# Side-chain replacements in a minibinder against a Ferrovibrio PAS domain-containing protein

The target was a PAS domain-containing protein from Ferrovibrio.

Target sequence, possibly a single domain: MSVSAQRQPAADRHPNLVRLDAVRAAARQARMRAFLDYYTSMHPAGRLPARGDFDPLHIPRLLPHLMLVDVDRSSTAGLRFRVRVAGEYVTAATLPALAGRWLDEIDPAEYDTAVMIAARRSVAESGLLDHGYGRSAARFRLDFANLEYAHCPLAEDGETVSHILSFYQSEAFLRAD

Starting minibinder sequence: MKKVNLTKEDFETMAKILVNYFGSGEKLGRKFYDENPQEGKHNVLDVAKFWYPELENPEDKRKLKEIFEKA

Computed backbone of the complex, before any changes:
Amino acid sequence: MSVSAQRQPAADRHPNLVRLDAVRAAARQARMRAFLDYYTSMHPAGRLPARGDFDPLHIPRLLPHLMLVDVDRSSTAGLRFRVRVAGEYVTAATLPALAGRWLDEIDPAEYDTAVMIAARRSVAESGLLDHGYGRSAARFRLDFANLEYAHCPLAEDGETVSHILSFYQSEAFLRAD
Amino acid sequence: MKKVNLTKEDFETMAKILVNYFGSGEKLGRKFYDENPQEGKHNVLDVAKFWYPELENPEDKRKLKEIFEKA
């Protein structure tokens, strides 16, 4: 039976869920896959998940790897991003602590946030998650390992991205390090 | 995996504070505690530390900070 109502237009899969299928298939690391599975579980079929749909008690072991930012749309100069929370793994990679800071106000000599801003702007404008794997942007860490990342949109109204939930996992060197 | 040096009262304090922010907070946190008290304390502690910057109530922040210092 083909549901003629599309059971409600909301039953059509949101484009971000389509993107999420591809990203999940491309995910390399176990913690990244676990995070993406959780984000999928909170994602409604026809809209973006709201910040209130995110419940960290479902993924307590993943929290060190998470960062949540606000998308501020009040400036005529464009989108701005403020860090609300950042787990210990993230803050250790980016010294100093990020919580409470606006990404565009961080001194580039302290930490170059240009990539962080560009990635989040892309997500905020498209409503589609971003996922990647490559050299870390963390300038002041000793770790030269590759970094896997995801930037997942949240929207209070289900459409306009209001927050971005990010997950980071460095690739451990298999040679016992 | 590390043992947390926290009492059941500390767990209940954290859970009570977190319920104001997460719908499953008390129920899911209490389930963890009943199944494994040390894991329950660890999980709720991790959530409380993660969400600390978002807390608005100064008394809640003070209570959590005391708990964090002895954990």

All structures and changes in binding were computed, not measured.

## 1. D46A

Binder Asp46, in helix 3, had no assignable contacts because the starting design could not be placed reliably on the target. D46A left the predicted hold tighter and became the running best. Ala46 lightly brushed target Pro60 and Leu63, suggesting that a small, uncharged side chain suited this nonpolar patch better than a carboxylate, which is costly to shield from water.

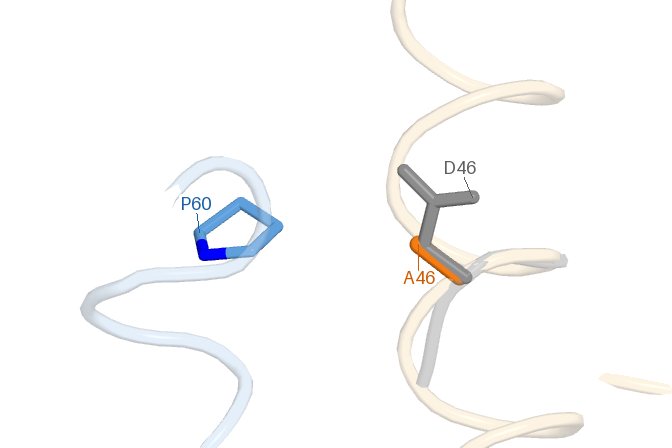
D46A beside target Pro60, with the old side chain gray, the new one orange and target residues blue. Only one of the repeated predictions is pictured each time, with dashes for its possible hydrogen bonds; some don't hold up in repeat predictions, and the text doesn't count them.

## 2. F50Y

Binder Phe50, in helix 3, lay against target Phe54, Pro56, Leu63, Leu66, Val85 and Gly87. The computed binding call for F50Y was a large loss against the running best. No dependable placement emerged, perhaps because this largely hydrophobic pocket could not accommodate the added hydroxyl.

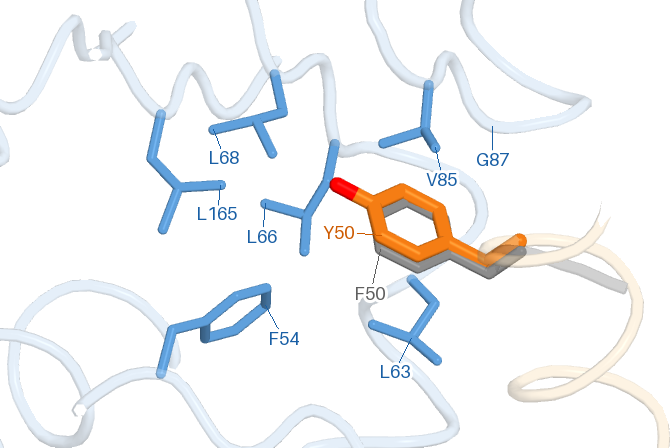
F50Y with target Phe54, Leu63, Leu66, Leu68, Val85, Gly87 and Leu165.

## 3. E39G+E54V

In binder helix 3, Glu39 formed a salt bridge with target Arg61, while Glu54 rested against target Arg84 and paired with its charge. E39G+E54V was a predicted loser by a wide margin. The mutant had no well-defined position on the target. Lost charge pairing was a plausible cause, although neither replacement was tested alone.

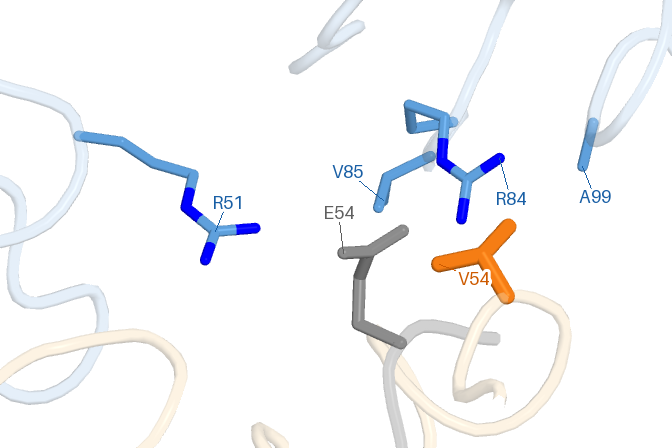
E54V with target Arg51, Arg84, Val85 and Ala99.

## 4. E54P

This replacement changed only binder Glu54, the salt-bridge partner of target Arg84. For the E54P mutant, modelled binding deteriorated sharply. Its placement was uncertain. Proline removed the negative charge and also restricted the backbone, and either effect could have been responsible.

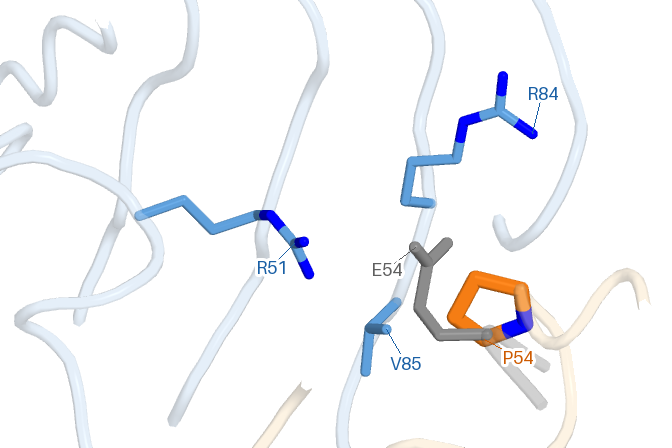
E54P with target Arg51, Arg84 and Val85.

## 5. S24T

Ser24, in a binder loop, was hydrogen-bonded to target Asp55. In a word, the prediction for S24T was worse. Thr24 made no persistent contact, and binder Phe22 and Val47 lost touch with target Asp55 and Leu63, respectively. Binder Phe32 and Trp51 instead met target Leu57 and Pro56. The added methyl group may have nudged the binder into a less favorable fit.

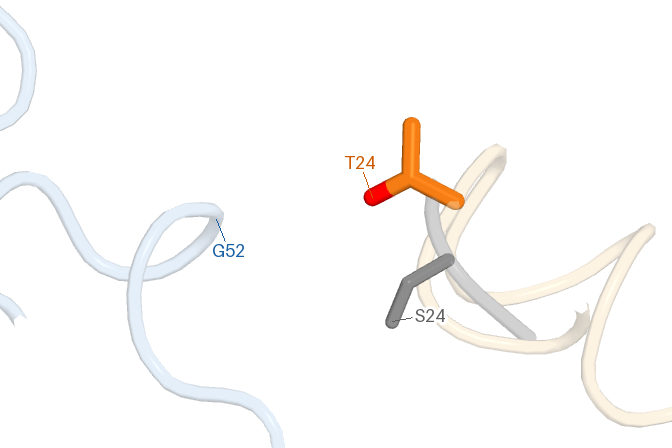
S24T near target Gly52, with the old binder superimposed on the new pose.

## 6. S24T+G29A

In the running best, binder Ser24 still bonded to target Asp55, while Gly29 in binder helix 2 had no consistent contact. S24T+G29A tightened the predicted hold, and both replacements were carried forward. Thr24 kept the hydrogen bond, Ala29 grazed target Leu57, and binder Pro53 reached target Ala99. Because S24T alone had been unfavorable, the benefit pointed to G29A, at least alongside Thr24. Alanine favors helices more than glycine does and may have steadied helix 2.

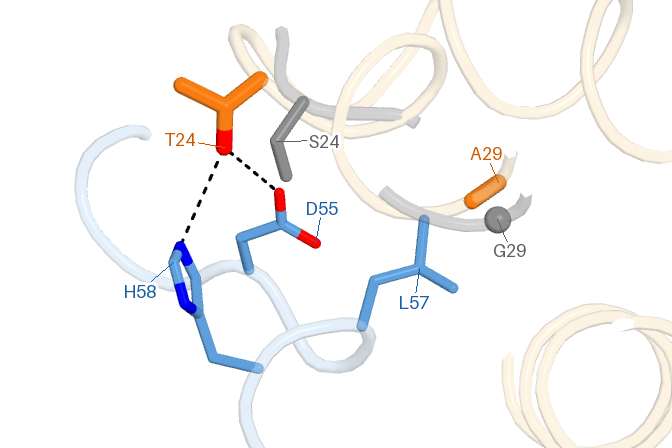
S24T+G29A with target Asp55, Leu57 and His58.

## 7. V4L+N43A

Binder loop residue Val4 had no lasting target contact, whereas Asn43 in helix 3 leaned on target Pro60. The predicted binding call for V4L+N43A was a gain, making it the running best.

Leu4 remained out of contact, and Ala43 stayed against Pro60. Binder Trp51 gained target Pro56, binder Thr24 traded its bond to target Asp55 for packing against Leu57, and binder Phe22 left target Asp55 and Pro56. A methyl group plausibly matched the Pro60 ring better than a polar amide, but the replacements were not separated.

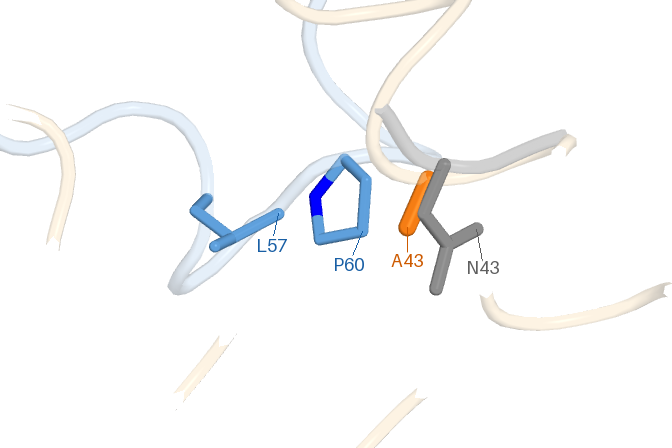
N43A with target Leu57 and Pro60.

## 8. Y21H+F32I

Tyr21, in binder helix 1, made no stable contact, while Phe32 in helix 2 touched target Leu57. Y21H+F32I was a predicted winner and was retained. His21 likewise had no target partner, and Ile32 still met Leu57. The aliphatic side chain may have fitted the leucine better, but the unchanged contacts neither explained the gain nor identified its source.

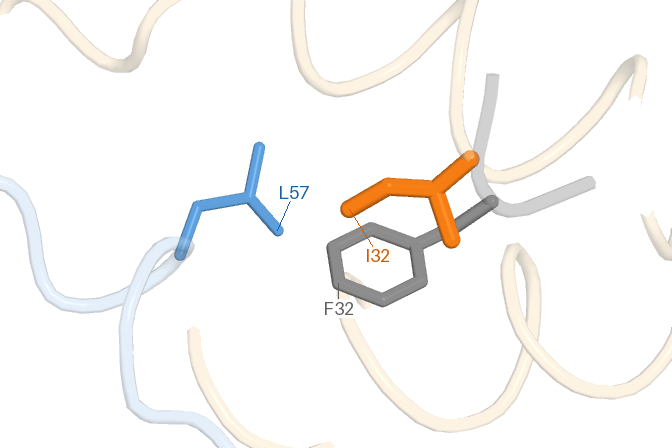
F32I beside target Leu57.

## 9. A15L

Binder Ala15, in helix 1, did not consistently touch the target. For the A15L mutant, computed binding improved, and it became the running best. Leu15 had no steady contact either, so the interface offered no explanation. Better packing within the binder was one possibility.

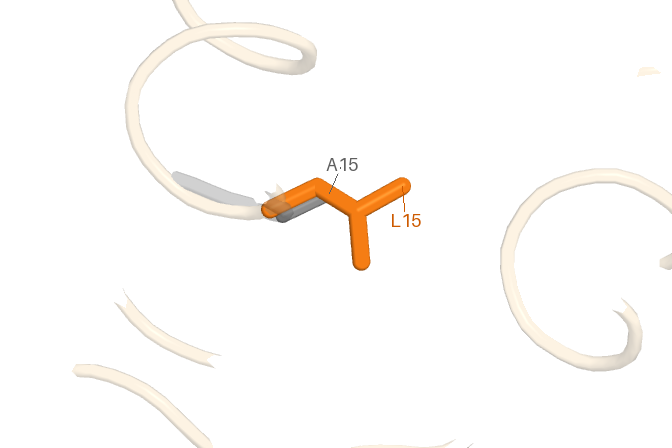
A15L, with no target residue close enough to be drawn.

## 10. V47I+F50Y

In binder helix 3, Val47 contacted target Pro56 and Leu57, and Phe50 occupied the pocket formed by target Phe54, Pro56, Leu63, Leu66 and Val85. In short, V47I+F50Y was predicted to be far worse. The complex could not be modelled with confidence. F50Y alone had behaved similarly, making tyrosine the likelier cause and leaving the effect of Ile47 unresolved.

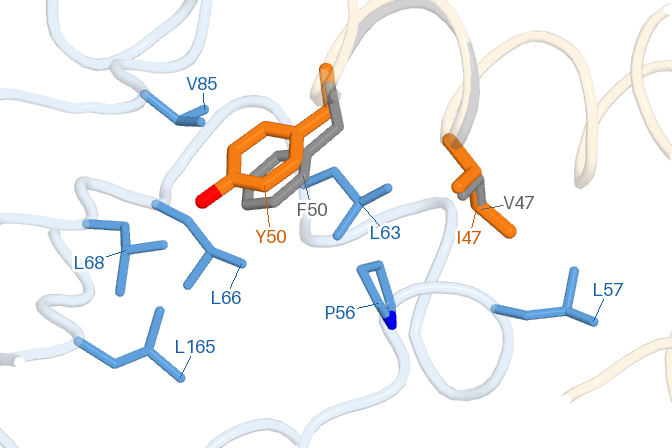
V47I+F50Y superimposed on the earlier design's pose, with target Pro56, Leu57, Leu63, Leu66, Leu68, Val85 and Leu165.

## 11. L28N

Binder Leu28, in helix 2, sat against target Leu57 and His58. L28N left the expected hold much looser than that of the running best.

Asn28 hydrogen-bonded to the target Leu57 backbone. Binder Leu15 and Leu18 also reached Leu57, and binder Phe22 met target Asp55, but binder Thr24, Ala46 and Trp51 lost contact with target Leu57, Pro60 and Pro56, respectively. The new bond apparently could not compensate for the leucine's nonpolar packing.

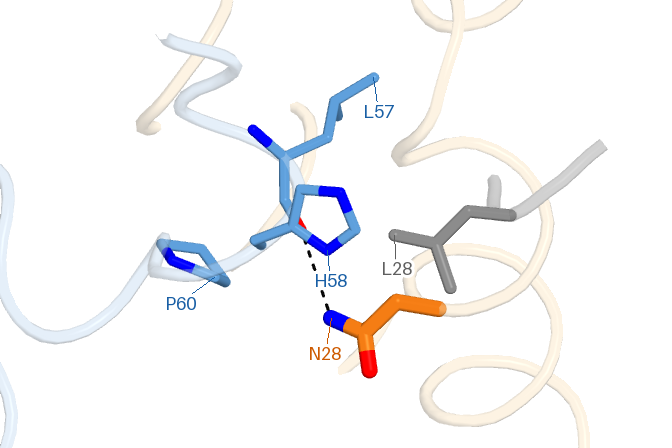
L28N with target Leu57, His58 and Pro60.

## 12. M1V+I32P

The binder's N-terminal Met1 skimmed target Arg61, and Ile32 in helix 2 rested on target Leu57. The modelled binding call for M1V+I32P was a heavy loss.

Neither new residue kept a contact. Binder Thr24 and Leu28 also left Leu57, and the binder Gly25 backbone lost its hydrogen bond to target Asp55, although binder Phe22, Val47 and Phe50 gained contacts elsewhere. Proline, lacking a backbone amide hydrogen, probably disrupted helix 2, but a contribution from M1V was not excluded.

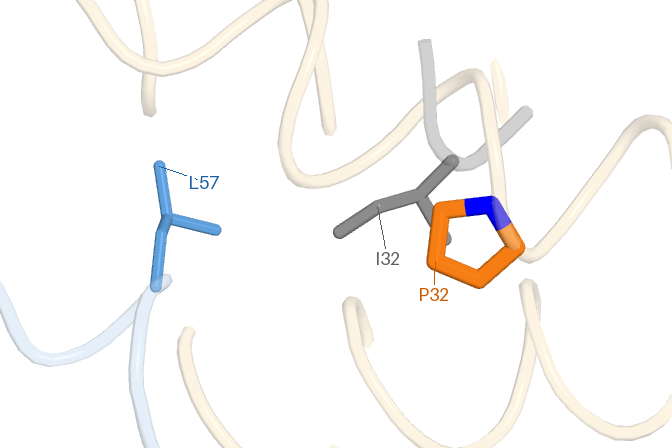
I32P beside target Leu57.

## 13. F50M

The ring of binder Phe50 spanned target Phe54, Pro56, Leu63, Leu66 and Val85. F50M was a decisive loser for predicted binding. The binder shifted, and Met50 contacted target Leu63, Val85, Ala86 and Gly87. Binder Leu18 and Phe22 gained contacts, while binder Thr24 and Leu28 left target Leu57 and binder Ala46 left target Pro60. Hydrophobicity alone seemed insufficient, as a flexible chain did not reproduce the fit of a flat ring.

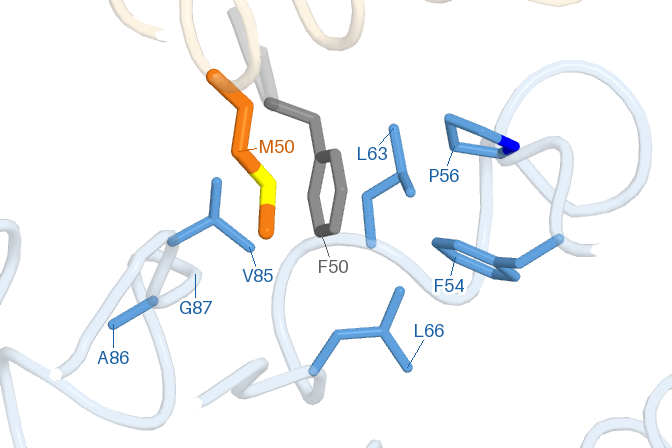
F50M with target Phe54, Pro56, Leu63, Leu66, Val85, Ala86 and Gly87.

## 14. W51Y+E54Q

In helix 3, binder Trp51 lay against target Arg51, Phe54, Pro56, Leu68 and Val85, and binder Glu54 formed salt bridges with target Arg51 and Arg84. For the W51Y+E54Q mutant, predicted binding deteriorated greatly. Tyr51 hydrogen-bonded to target Arg51 and touched Pro56, while Gln54 touched only target Val85. Reduced aromatic packing and lost charge pairing could each have contributed.

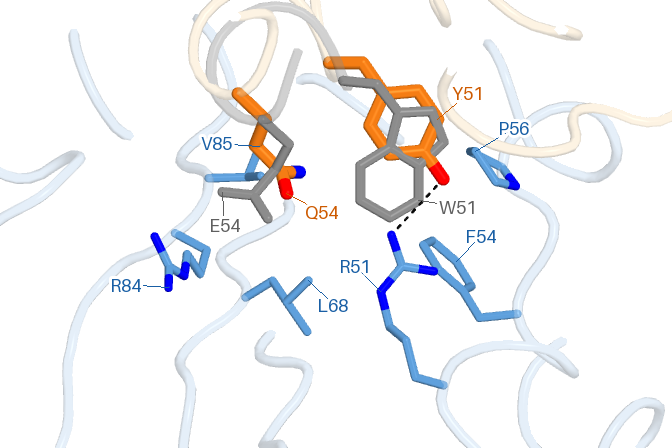
W51Y+E54Q with target Arg51, Phe54, Pro56, Leu68, Arg84 and Val85.

## 15. I32W+V47W

Binder Ile32 and Val47 both met target Leu57, with Val47 also touching target Pro56. Put briefly, the prediction for I32W+V47W was much worse. Trp32 bonded to the Leu57 backbone and reached target Pro60, and Trp47 kept the valine's partners. However, binder Thr24 left Leu57, and binder Gly25 lost its bond to target Asp55. The combined bulk may have pushed this binder loop away.

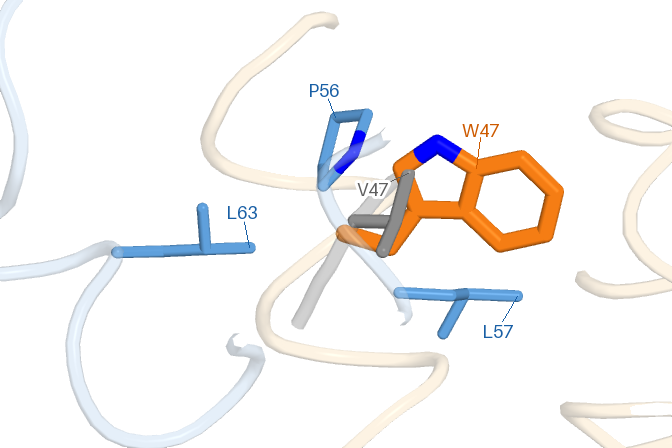
V47W with target Pro56, Leu57 and Leu63.

## 16. F50L+W51F

Binder Phe50 and Trp51 shared target Phe54, Pro56 and Val85, with the former also reaching target Leu63 and Leu66 and the latter target Arg51 and Leu68. F50L+W51F left the computed hold far looser. Leu50 retained only Leu63 and Val85, and Phe51 only the shared partners. Binder Phe22 gained a contact, but binder Thr24 and Ala46 lost theirs. Together, the smaller side chains probably underfilled the site.

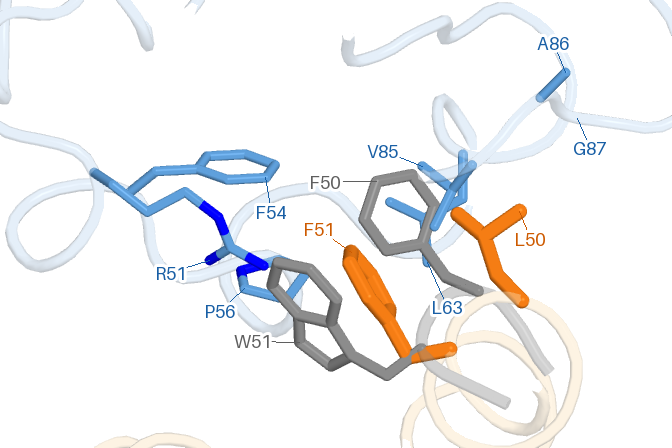
F50L+W51F with target Arg51, Phe54, Pro56, Leu63, Val85, Ala86 and Gly87.

## Final design and target preferences

Mutant 9 was the overall best, carrying V4L+A15L+Y21H+S24T+G29A+F32I+N43A+D46A. It was predicted to bind far better than the starting design, with a confidently modelled interface.

Final sequence: MKKLNLTKEDFETMLKILVNHFGTGEKLARKIYDENPQEGKHAVLAVAKFWYPELENPEDKRKLKEIFEKA

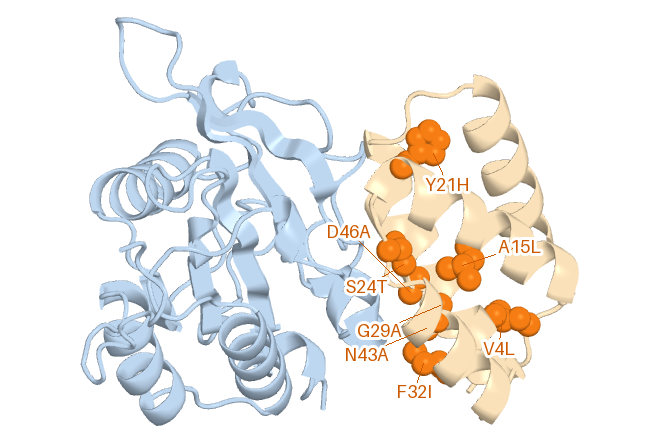
The final complex, with the target pale blue, the binder pale orange and side chains differing from the start as orange spheres.

The predictions favored an aromatic core on binder helix 3, with Phe50 and Trp51 covering the hydrophobic surface around target Phe54, Pro56 and Val85. Beside it, acidic binder Glu54 paired with target Arg51 and Arg84, and binder Pro53 met target Ala99.

Around target Leu57, they favored medium-sized aliphatic side chains at binder positions 28, 32 and 47, joined by Thr24, with the binder Gly25 backbone bonded to target Asp55. Small alanines at binder positions 43 and 46 faced target Pro60, and alanine was preferred at position 29 alongside Thr24.

The predictions disfavored tyrosine or methionine at binder position 50, asparagine at 28 and proline at 54. They also argued against paired replacements that shrank the aromatic core, removed the interface glutamates, put proline in helix 2 or crowded positions 32 and 47 with tryptophan.